The target was an isochorismatase family protein from Clostridia.

Target sequence: MKLLVIDMQKGLAIDELYDFDGFMKKVVRLINKARKNNVEVIYFQHDAGAGTGLSAGDEAFEIADRVAPKESEKVYVKTINSCFGNADFVGYLKRSGEKELMIVGLQTDFCIDATIKSAFEKGYKVFVPSGANTTFDNPLLSADKACKYFSEWIWQGSFADCVSFAAALKLLEHN

Starting binder sequence: MSEESRRLYEEARAKMKREHAEFQRQKRKARSKKSSGKSEEDAKEALRKWAKAFLEYNRYKNPFQ

Co-folded model of the target and the binder:
């Protein structure tokens, strides 16, 4: 299994996220559990282009200190919502022979959704820990409803195994 | 892109750029040796405003244009 930590960047990992404190604590615990059990942790940064404030060289682009990668851990940059838009990651994942992914980070309704669906179509088994992805309010849905809609209505059974947080920790122990 | 979609894109882009510039100003102010808890809170608020404007801008951005 590999743990994908998606877009946990200083400009996006802010206190306006639904359940920000609970979300951050859960992501930190999953990262620590993965490291302890030799599950590879792979990070992604979204680069929205120069002049946007979310691009290489911007403070907001940097991974949040609370979830900072170790020097030995891979960090890929992506310019589209899906992590599978990075060819180096796709090649690495194929060479690794790994077929199981656990996906955490930001945002539920954008990069998380796009990455889950891409992983599914490429034949990966995807695990999505409860409370380990979140988003902001949008004009149509409050963030809590958006998280519930994607997990319970869209992903579960069709694209991913949406697991309890306790079950996610156990999955990381059995690698 | 339709003319209406282009107008919305340009409005969102302009707002995002203004909020980014304001965040940079507030960040410089907060790093001053005379910085206070208020100046740090102002920088956090400017970051939140930029993030909101960035997310709106990103809704109109087409990766294939």
């Amino acid at each position: 299994m590999k743990l994908l930590v998606i877009d946990m960047q200083k400009g996006l990992a802010i206190d306006e996220l639904y359940d920000f404190d609970g979300f951050m604590k859960k992501v930190v615990r999953l990262i620590n559990k993965a490291r302890k059990n030799n599950v590879e942790v792979i990070y992604f940064q979204h680069d929205a282009g120069a002049g946007t404030g979310l691009s290489a060289g911007d403070e907001a682009f940097e991974i949040a200190d609370r979830v900072a990668p170790k020097e030995s851990e891979k960090v890929y940059v992506k310019t589209i919502n899906s992590c599978f838009g990075n060819a180096d990651f796709v090649g690495y994942l194929k060479r690794s022979g790994e077929k199981e992914l656990m996906i955490v980070g930001l945002q539920t309704d954008f990069c998380i959704d796009a990455t889950i669906k891409s992983a599914f179509e490429k034949g990966y088994k995807v695990f999505v820990p409860s409370g380990a992805n979140t988003t902001f309010d949008n004009p149509l849905l409050s963030a809590d409803k958006a998280c519930k809609y994607f997990s319970e209505w869209i992903w579960q059974g069709s694209f991913a195994d949406c697991v309890s947080f306790a079950a996610a920790l156990k999955l990381l122990e059995h690698n | 892109m339709s003319e209406e979609s282009r107008r919305l894109y340009e409005e969102a882009r302009a707002k995002m750029k203004r909020e980014h510039a304001e965040f940079q100003r507030q960040k410089r102010k907060a790093r001053s040796k005379k910085s206070s808890g208020k100046s740090e809170e102002d920088a956090k608020e400017a970051l939140r405003k930029w993030a909101k404007a960035f997310l709106e801008y990103n809704r109109y951005k087409n990766p294939f244009q």

All structures and outcomes described here were predicted by computation, and none was measured.

## Candidate 1

The binder first received tyrosine in place of Phe54, a helix 2 residue resting against the target's Leu12, Ala48, Thr52 and Leu54. It was then predicted to grip more tightly than the starting design, and became the template for further mutations. Tyr54 kept these partners except Thr52, while binder Lys61 lost a backbone hydrogen bond to target Ala48. The contacts did not explain the gain.

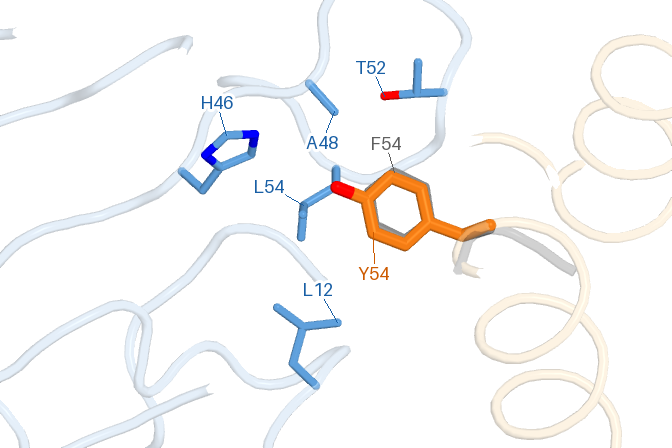
Tyrosine (orange) in place of Phe54 (gray), with target Leu12, His46, Ala48, Thr52 and Leu54 (blue). These views use one predicted model apiece and draw its polar contacts as dashes; only those that persist from model to model count as bonds in the text.

## Candidate 2

Arginine went in place of Lys27 on helix 1, and phenylalanine in place of both Trp50 and Tyr54 on helix 2. Lys27 had formed a salt bridge with target Glu59. Trp50 had covered target Gly11, Gly53, Leu54 and Ala60 and hydrogen-bonded to the Thr52 backbone. The mutations destabilized the modelled complex and were discarded. Arg27 kept the bridge, but Phe50, smaller and lacking a ring NH, reached only Gly53 and Ala60, which may have contributed.

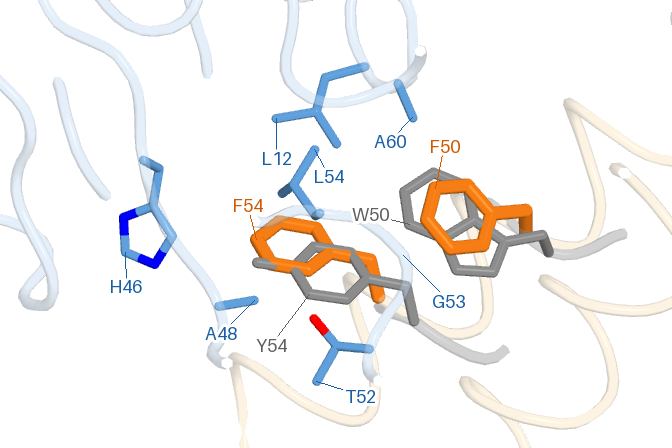
Phenylalanine in place of Trp50 and Tyr54, with target Leu12, Thr52, Gly53 and Ala60.

## Candidate 3

This candidate had threonine in place of Met16, asparagine in place of Arg48 and histidine in place of Tyr57. Met16, on helix 1, had leaned on target Thr52. On helix 2, Tyr57 had grazed that threonine and Arg48 had paired with target Asp15 and Glu16. The set was a large predicted loss for binding. No reliable bound arrangement emerged, leaving the cause uncertain, although asparagine could not supply arginine's charge.

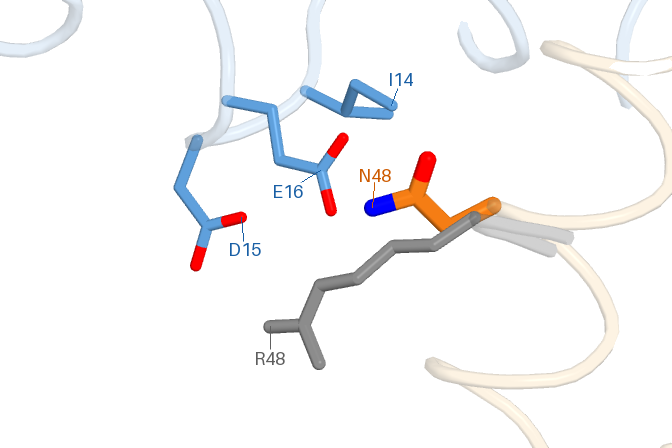
Asparagine in place of Arg48, overlaid on the template's pose, with target Ile14, Asp15 and Glu16.

## Candidate 4

Phenylalanine stood in place of both Met16 and Tyr54, and serine in place of Leu55, a helix 2 contact for target Phe136. The binder was now expected to hold far more loosely than the template. It could not be placed with confidence, so crowding at position 16 and lost hydrophobic contact at 55 remained only possibilities.

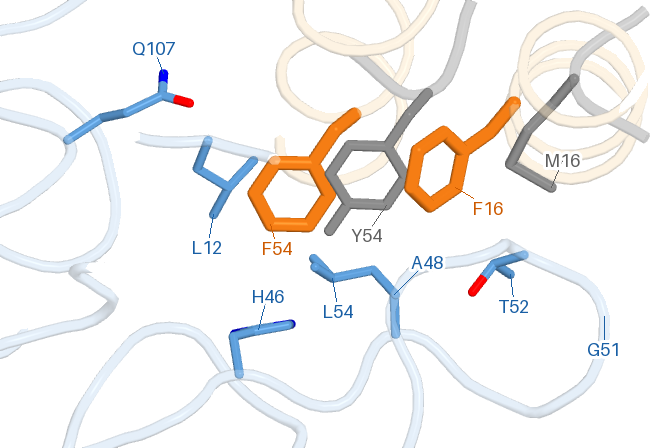
Phenylalanine in place of Tyr54 and Met16, with target Leu12, Ala48, Thr52 and Leu54.

## Candidate 5

The mutations were isoleucine in place of Met16, tyrosine in place of Ala51 and tryptophan in place of Tyr54. Ala51, on helix 2, had just reached target Gly11 and Ile14. Together they greatly destabilized the predicted complex, leaving its geometry unresolved. Two larger side chains one turn apart may have overfilled the interface, but neither was tested alone.

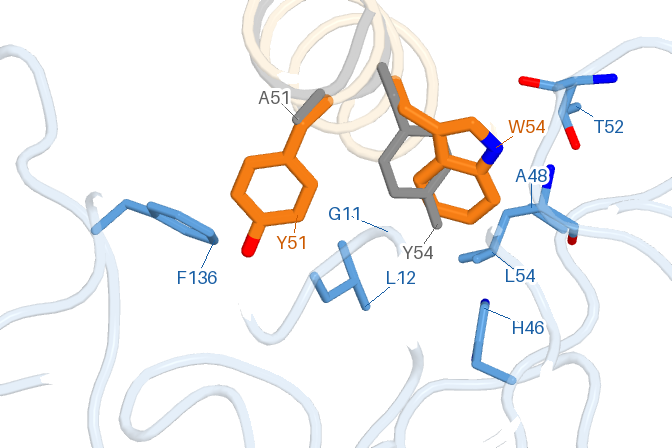
Tryptophan in place of Tyr54 and tyrosine in place of Ala51, overlaid on the template's pose, with target Gly11, Leu12 and Phe136.

## Candidate 6

Glutamate went in place of Leu8, asparagine in place of His20 and phenylalanine in place of Trp50. On helix 1, Leu8 had lacked a steady partner, whereas His20 had rested on target Gly53. The combination was a heavy loss for computed binding and gave no dependable pose. Shrinking Trp50 was again a plausible contributor.

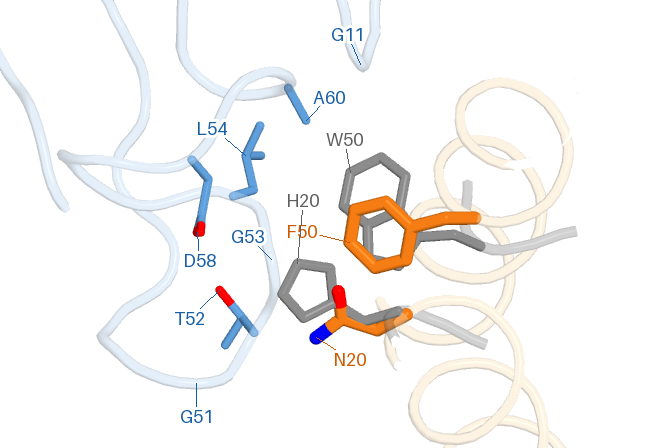
Phenylalanine in place of Trp50 and asparagine in place of His20, with target Gly11, Thr52, Gly53 and Ala60.

## Candidate 7

Isoleucine in place of Met16, the neighbour of target Thr52, was tried alone. The predicted grip became much looser than the template's. Ile16 still met Thr52, so the contacts offered no explanation. Perhaps a side chain branched near the backbone fitted this helix less well than flexible methionine.

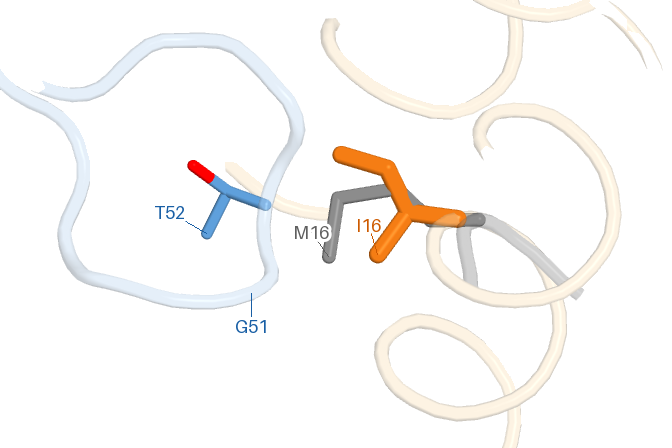
Isoleucine in place of Met16, with target Gly51 and Thr52.

## Candidate 8

This candidate carried leucine in place of Lys27, arginine in place of Tyr54 and isoleucine in place of Tyr57. These positions had respectively met the target's Glu59, its patch around Leu12 and, faintly, its Thr52. The modelled complex was severely destabilized, with no trustworthy placement. Removing a salt bridge and bringing charge to a nonpolar patch could both have mattered.

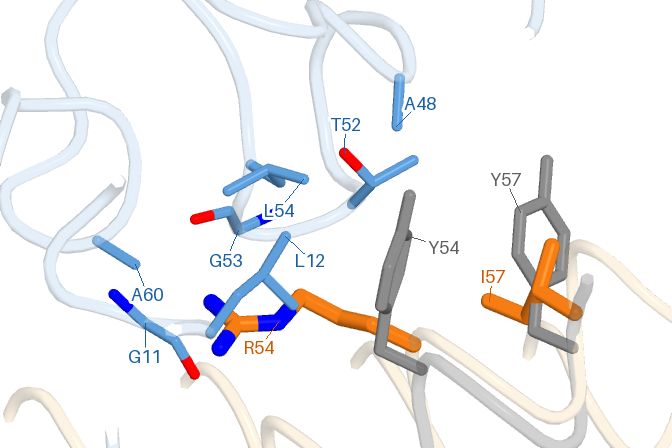
Arginine in place of Tyr54 and isoleucine in place of Tyr57, overlaid on the template's pose, with target Leu12, Thr52 and Leu54.

## Candidate 9

Asparagine was put in place of Tyr57, which had only brushed target Thr52. This was a large predicted loss for binding. Asn57 found no lasting partner and the binder shifted, gaining contacts with target Ala48, Thr52 and His46 while its Lys27 stopped packing against target Glu59. These changes did not clearly explain the loss, though asparagine's poor helix-forming tendency may have played a part.

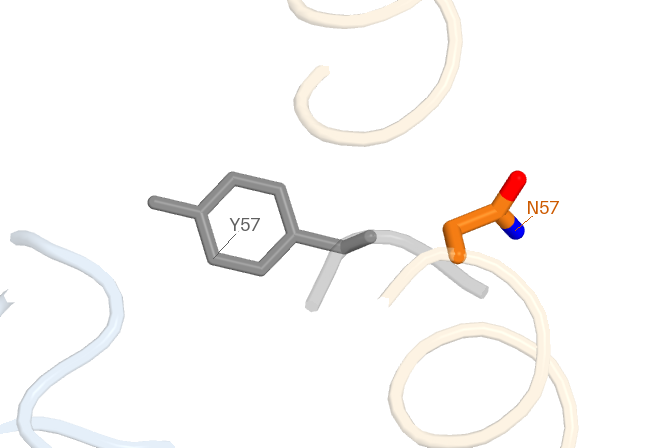
Asparagine in place of Tyr57, with the template overlaid on the new pose.

## Candidate 10

Methionine stood in place of Trp50, whose ring had spanned target Gly11, Gly53, Leu54 and Ala60. The binder was predicted to grip far more loosely, and its position became uncertain. A flexible hydrophobic chain probably could replace neither the broad ring nor its hydrogen bond to the target's Thr52 backbone.

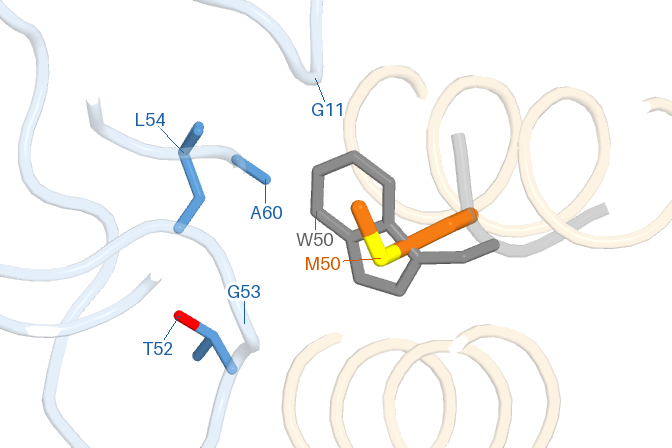
Methionine in place of Trp50, with target Gly11, Thr52, Gly53, Leu54 and Ala60.

## Candidate 11

Asparagine went in place of Leu47, a helix 2 residue that had skimmed target Lys10, Gly11 and Ile14. The mutation stabilized the computed complex, and this candidate became the template. Asn47 hydrogen-bonded to the Gly11 backbone, and binder Trp50 now also reached target Leu12. A short amide apparently suited this loop backbone better than a loosely placed hydrocarbon.

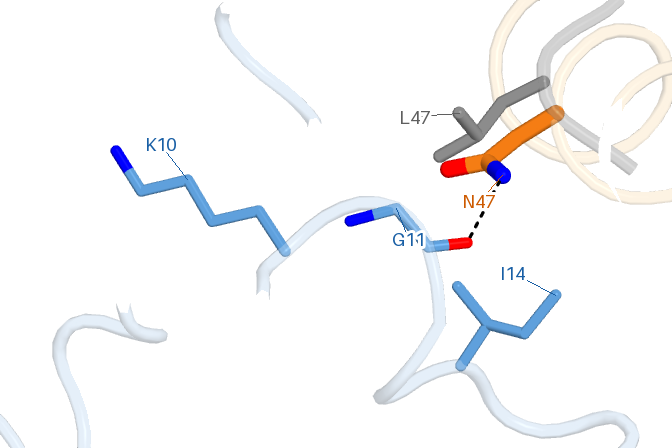
Asparagine in place of Leu47, with target Lys10, Gly11 and Ile14.

## Candidate 12

Aspartate was tried in place of Asn62, a binder loop residue with no regular target contact. The mutation was predicted to be roughly binding-neutral and was not kept. Asp62 also went unpartnered, so its charge presumably had little to act on.

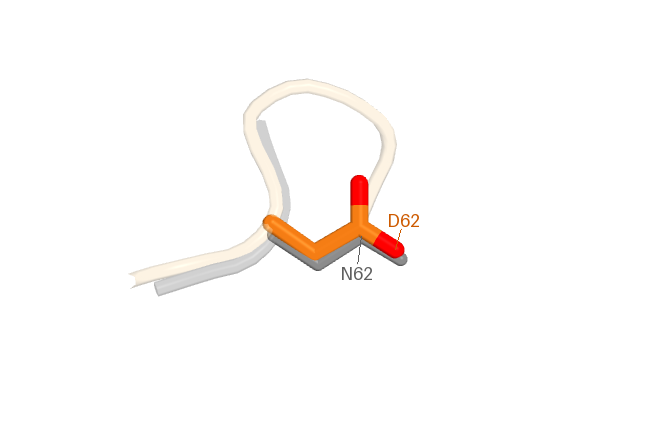
Aspartate in place of Asn62.

## Candidate 13

Arginine went in place of Lys52, which had made no consistent contact from helix 2. The binder was expected to hold about as tightly as the template, which was retained. Arg52 did form a salt bridge with target Glu16, but the cost of shedding water may have offset the attraction.

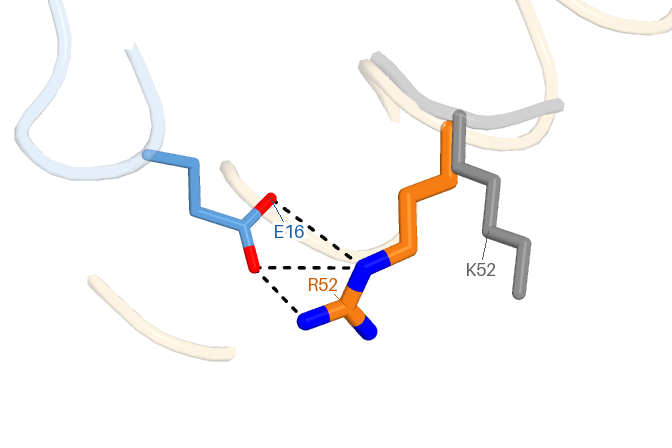
Arginine in place of Lys52, with target Glu16.

## Candidate 14

This candidate combined asparagine in place of His20, threonine in place of Leu55 and valine in place of Tyr57. The old residues had touched target Gly53, Phe136 and, lightly, Thr52, respectively. The set stabilized the predicted complex and was carried forward as the template.

Asn20 hydrogen-bonded to the target's Gly51 backbone and lay against its Thr52 and Gly53. Thr55 hydrogen-bonded to target Gln107 and met target Phe110, while Val57 had no steady partner. The binder shifted, so that its Arg13 bonded to the target's Ala48 backbone, and its Ala51 and Tyr54 reached target Phe136 and His46, respectively. Smaller side chains may have allowed a closer fit, but no single mutation could be credited.

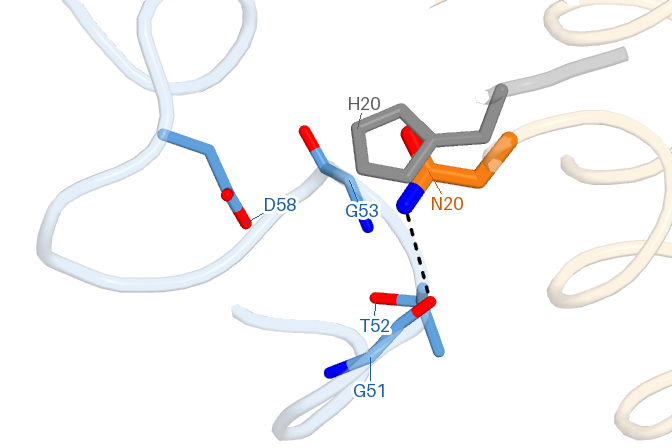
Asparagine in place of His20, with target Gly51, Thr52, Gly53 and Asp58.

## Candidate 15

Tyrosine stood in place of Phe23, and phenylalanine in place of both Lys27 and Ala51. Phe23, on helix 1, had grazed target Ala60, Lys27 had paired with target Glu59, and Ala51 had sat against target Phe136. The result was a major loss for modelled binding, without a credible pose. Crowding at position 51 and the missing charge at 27 were possible causes.

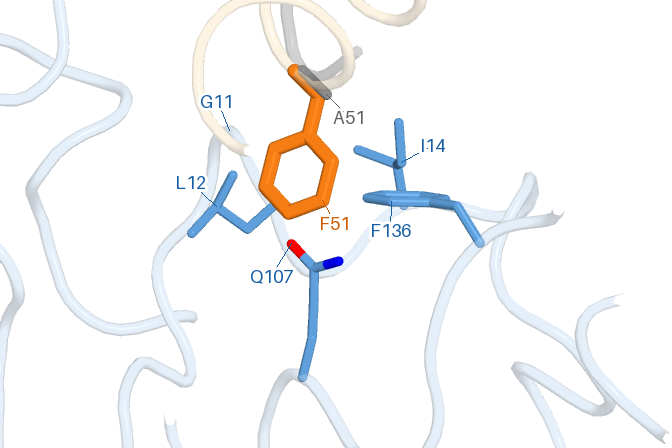
Phenylalanine in place of Ala51, overlaid on the template's pose, with target Leu12, Ile14 and Phe136.

## Candidate 16

The mutations were asparagine in place of Thr55, tyrosine in place of Asn58 and valine in place of Gln65. Thr55 had engaged target Gln107 and Phe110, Asn58 on the next turn had met target Asn81 and Phe110, and terminal Gln65 had lacked a stable contact. The predicted grip was far looser than the template's. Asn55 kept the Gln107 bond but lost Phe110, and Tyr58 kept only Phe110. The contacts recently gained by binder Arg13, Ala51 and Tyr54 also vanished, suggesting a wider disturbance of the fit.

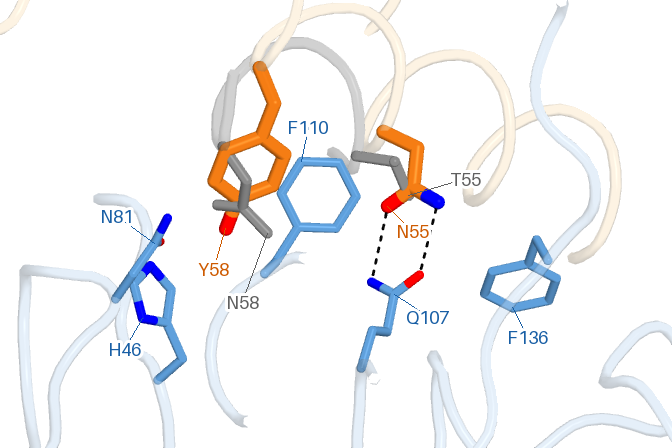
Tyrosine in place of Asn58 and asparagine in place of Thr55, with target Asn81, Gln107 and Phe110.

## Candidate 17

Aspartate in place of Asn62 was tried on the newer template, where this residue just reached target Ile80. It left the computed complex about as stable as before and was not adopted. Asp62 made the same glancing contact, probably too slight to matter.

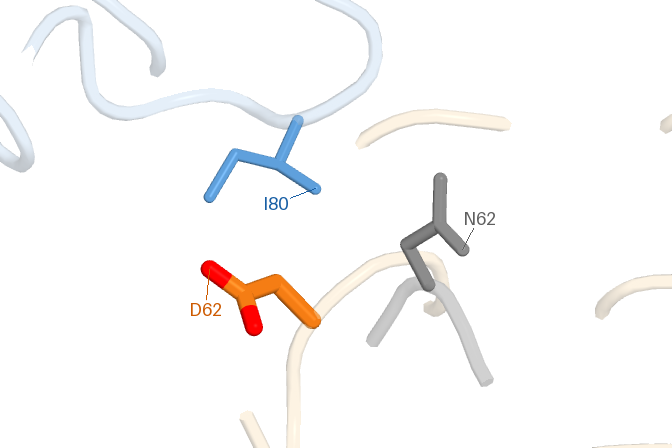
Aspartate in place of Asn62 near target Ile80, with the template overlaid on the new pose.

## Candidate 18

Glutamate went in place of Lys49, a helix 2 residue without a persistent target partner. The charge reversal was essentially neutral for predicted binding, and the template stood. Glu49 likewise found no partner, which probably explained the tolerance.

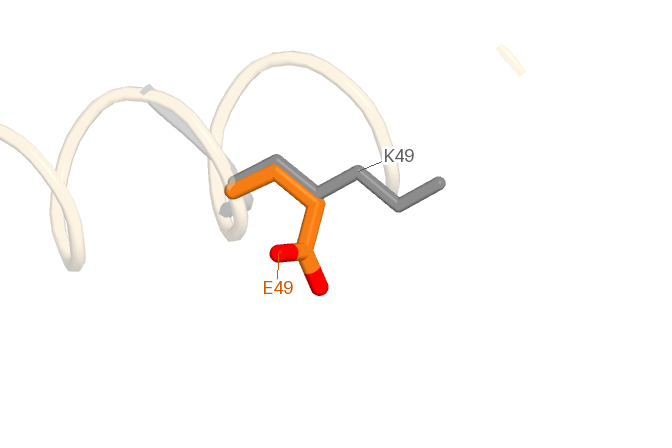
Glutamate in place of Lys49.

## The resulting design

Candidate 14 was the best overall and was predicted to bind far better than the starting design. It carried Tyr54 and Asn47 from earlier templates, together with Asn20, Thr55 and Val57.

Final binder sequence: MSEESRRLYEEARAKMKRENAEFQRQKRKARSKKSSGKSEEDAKEANRKWAKAYTEVNRYKNPFQ

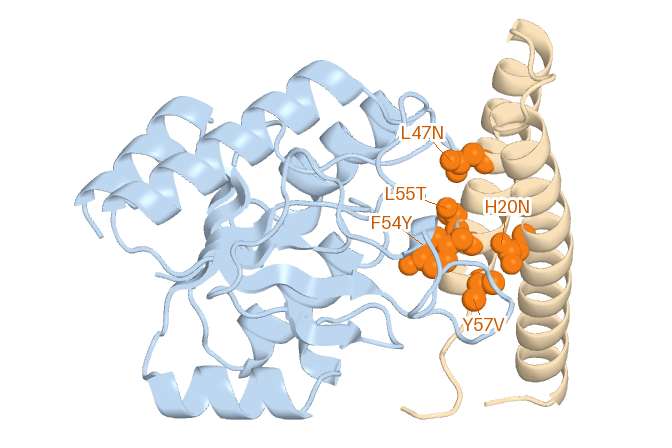
The final complex, with the target pale blue, the binder pale orange and side chains differing from the start as orange spheres.

The predictions favored an aromatic centre on binder helix 2, with tryptophan at 50 to cover the target's loops and bond to its Thr52 backbone, and tyrosine at 54 against its Leu12, His46, Ala48 and Leu54. Around this centre they favored short hydrogen-bonding side chains: asparagine at 47 and, as a set with valine at 57, asparagine at 20 and threonine at 55. The best binder also retained flexible Met16, small Ala51 beside target Phe136, Asn58 against target Asn81 and Phe110, and positive Lys27 and Arg31 opposite target Glu59.

The clearest mutations to avoid, each a large predicted loss alone, were methionine at 50, isoleucine at 16 and asparagine at 57. Rings at 51 or 58, tryptophan or arginine at 54, and nonpolar residues at 27 were disfavored too, but were tested only alongside other mutations. Changes at peripheral positions 49, 52 and 62 offered no predicted benefit, even when they added a salt bridge.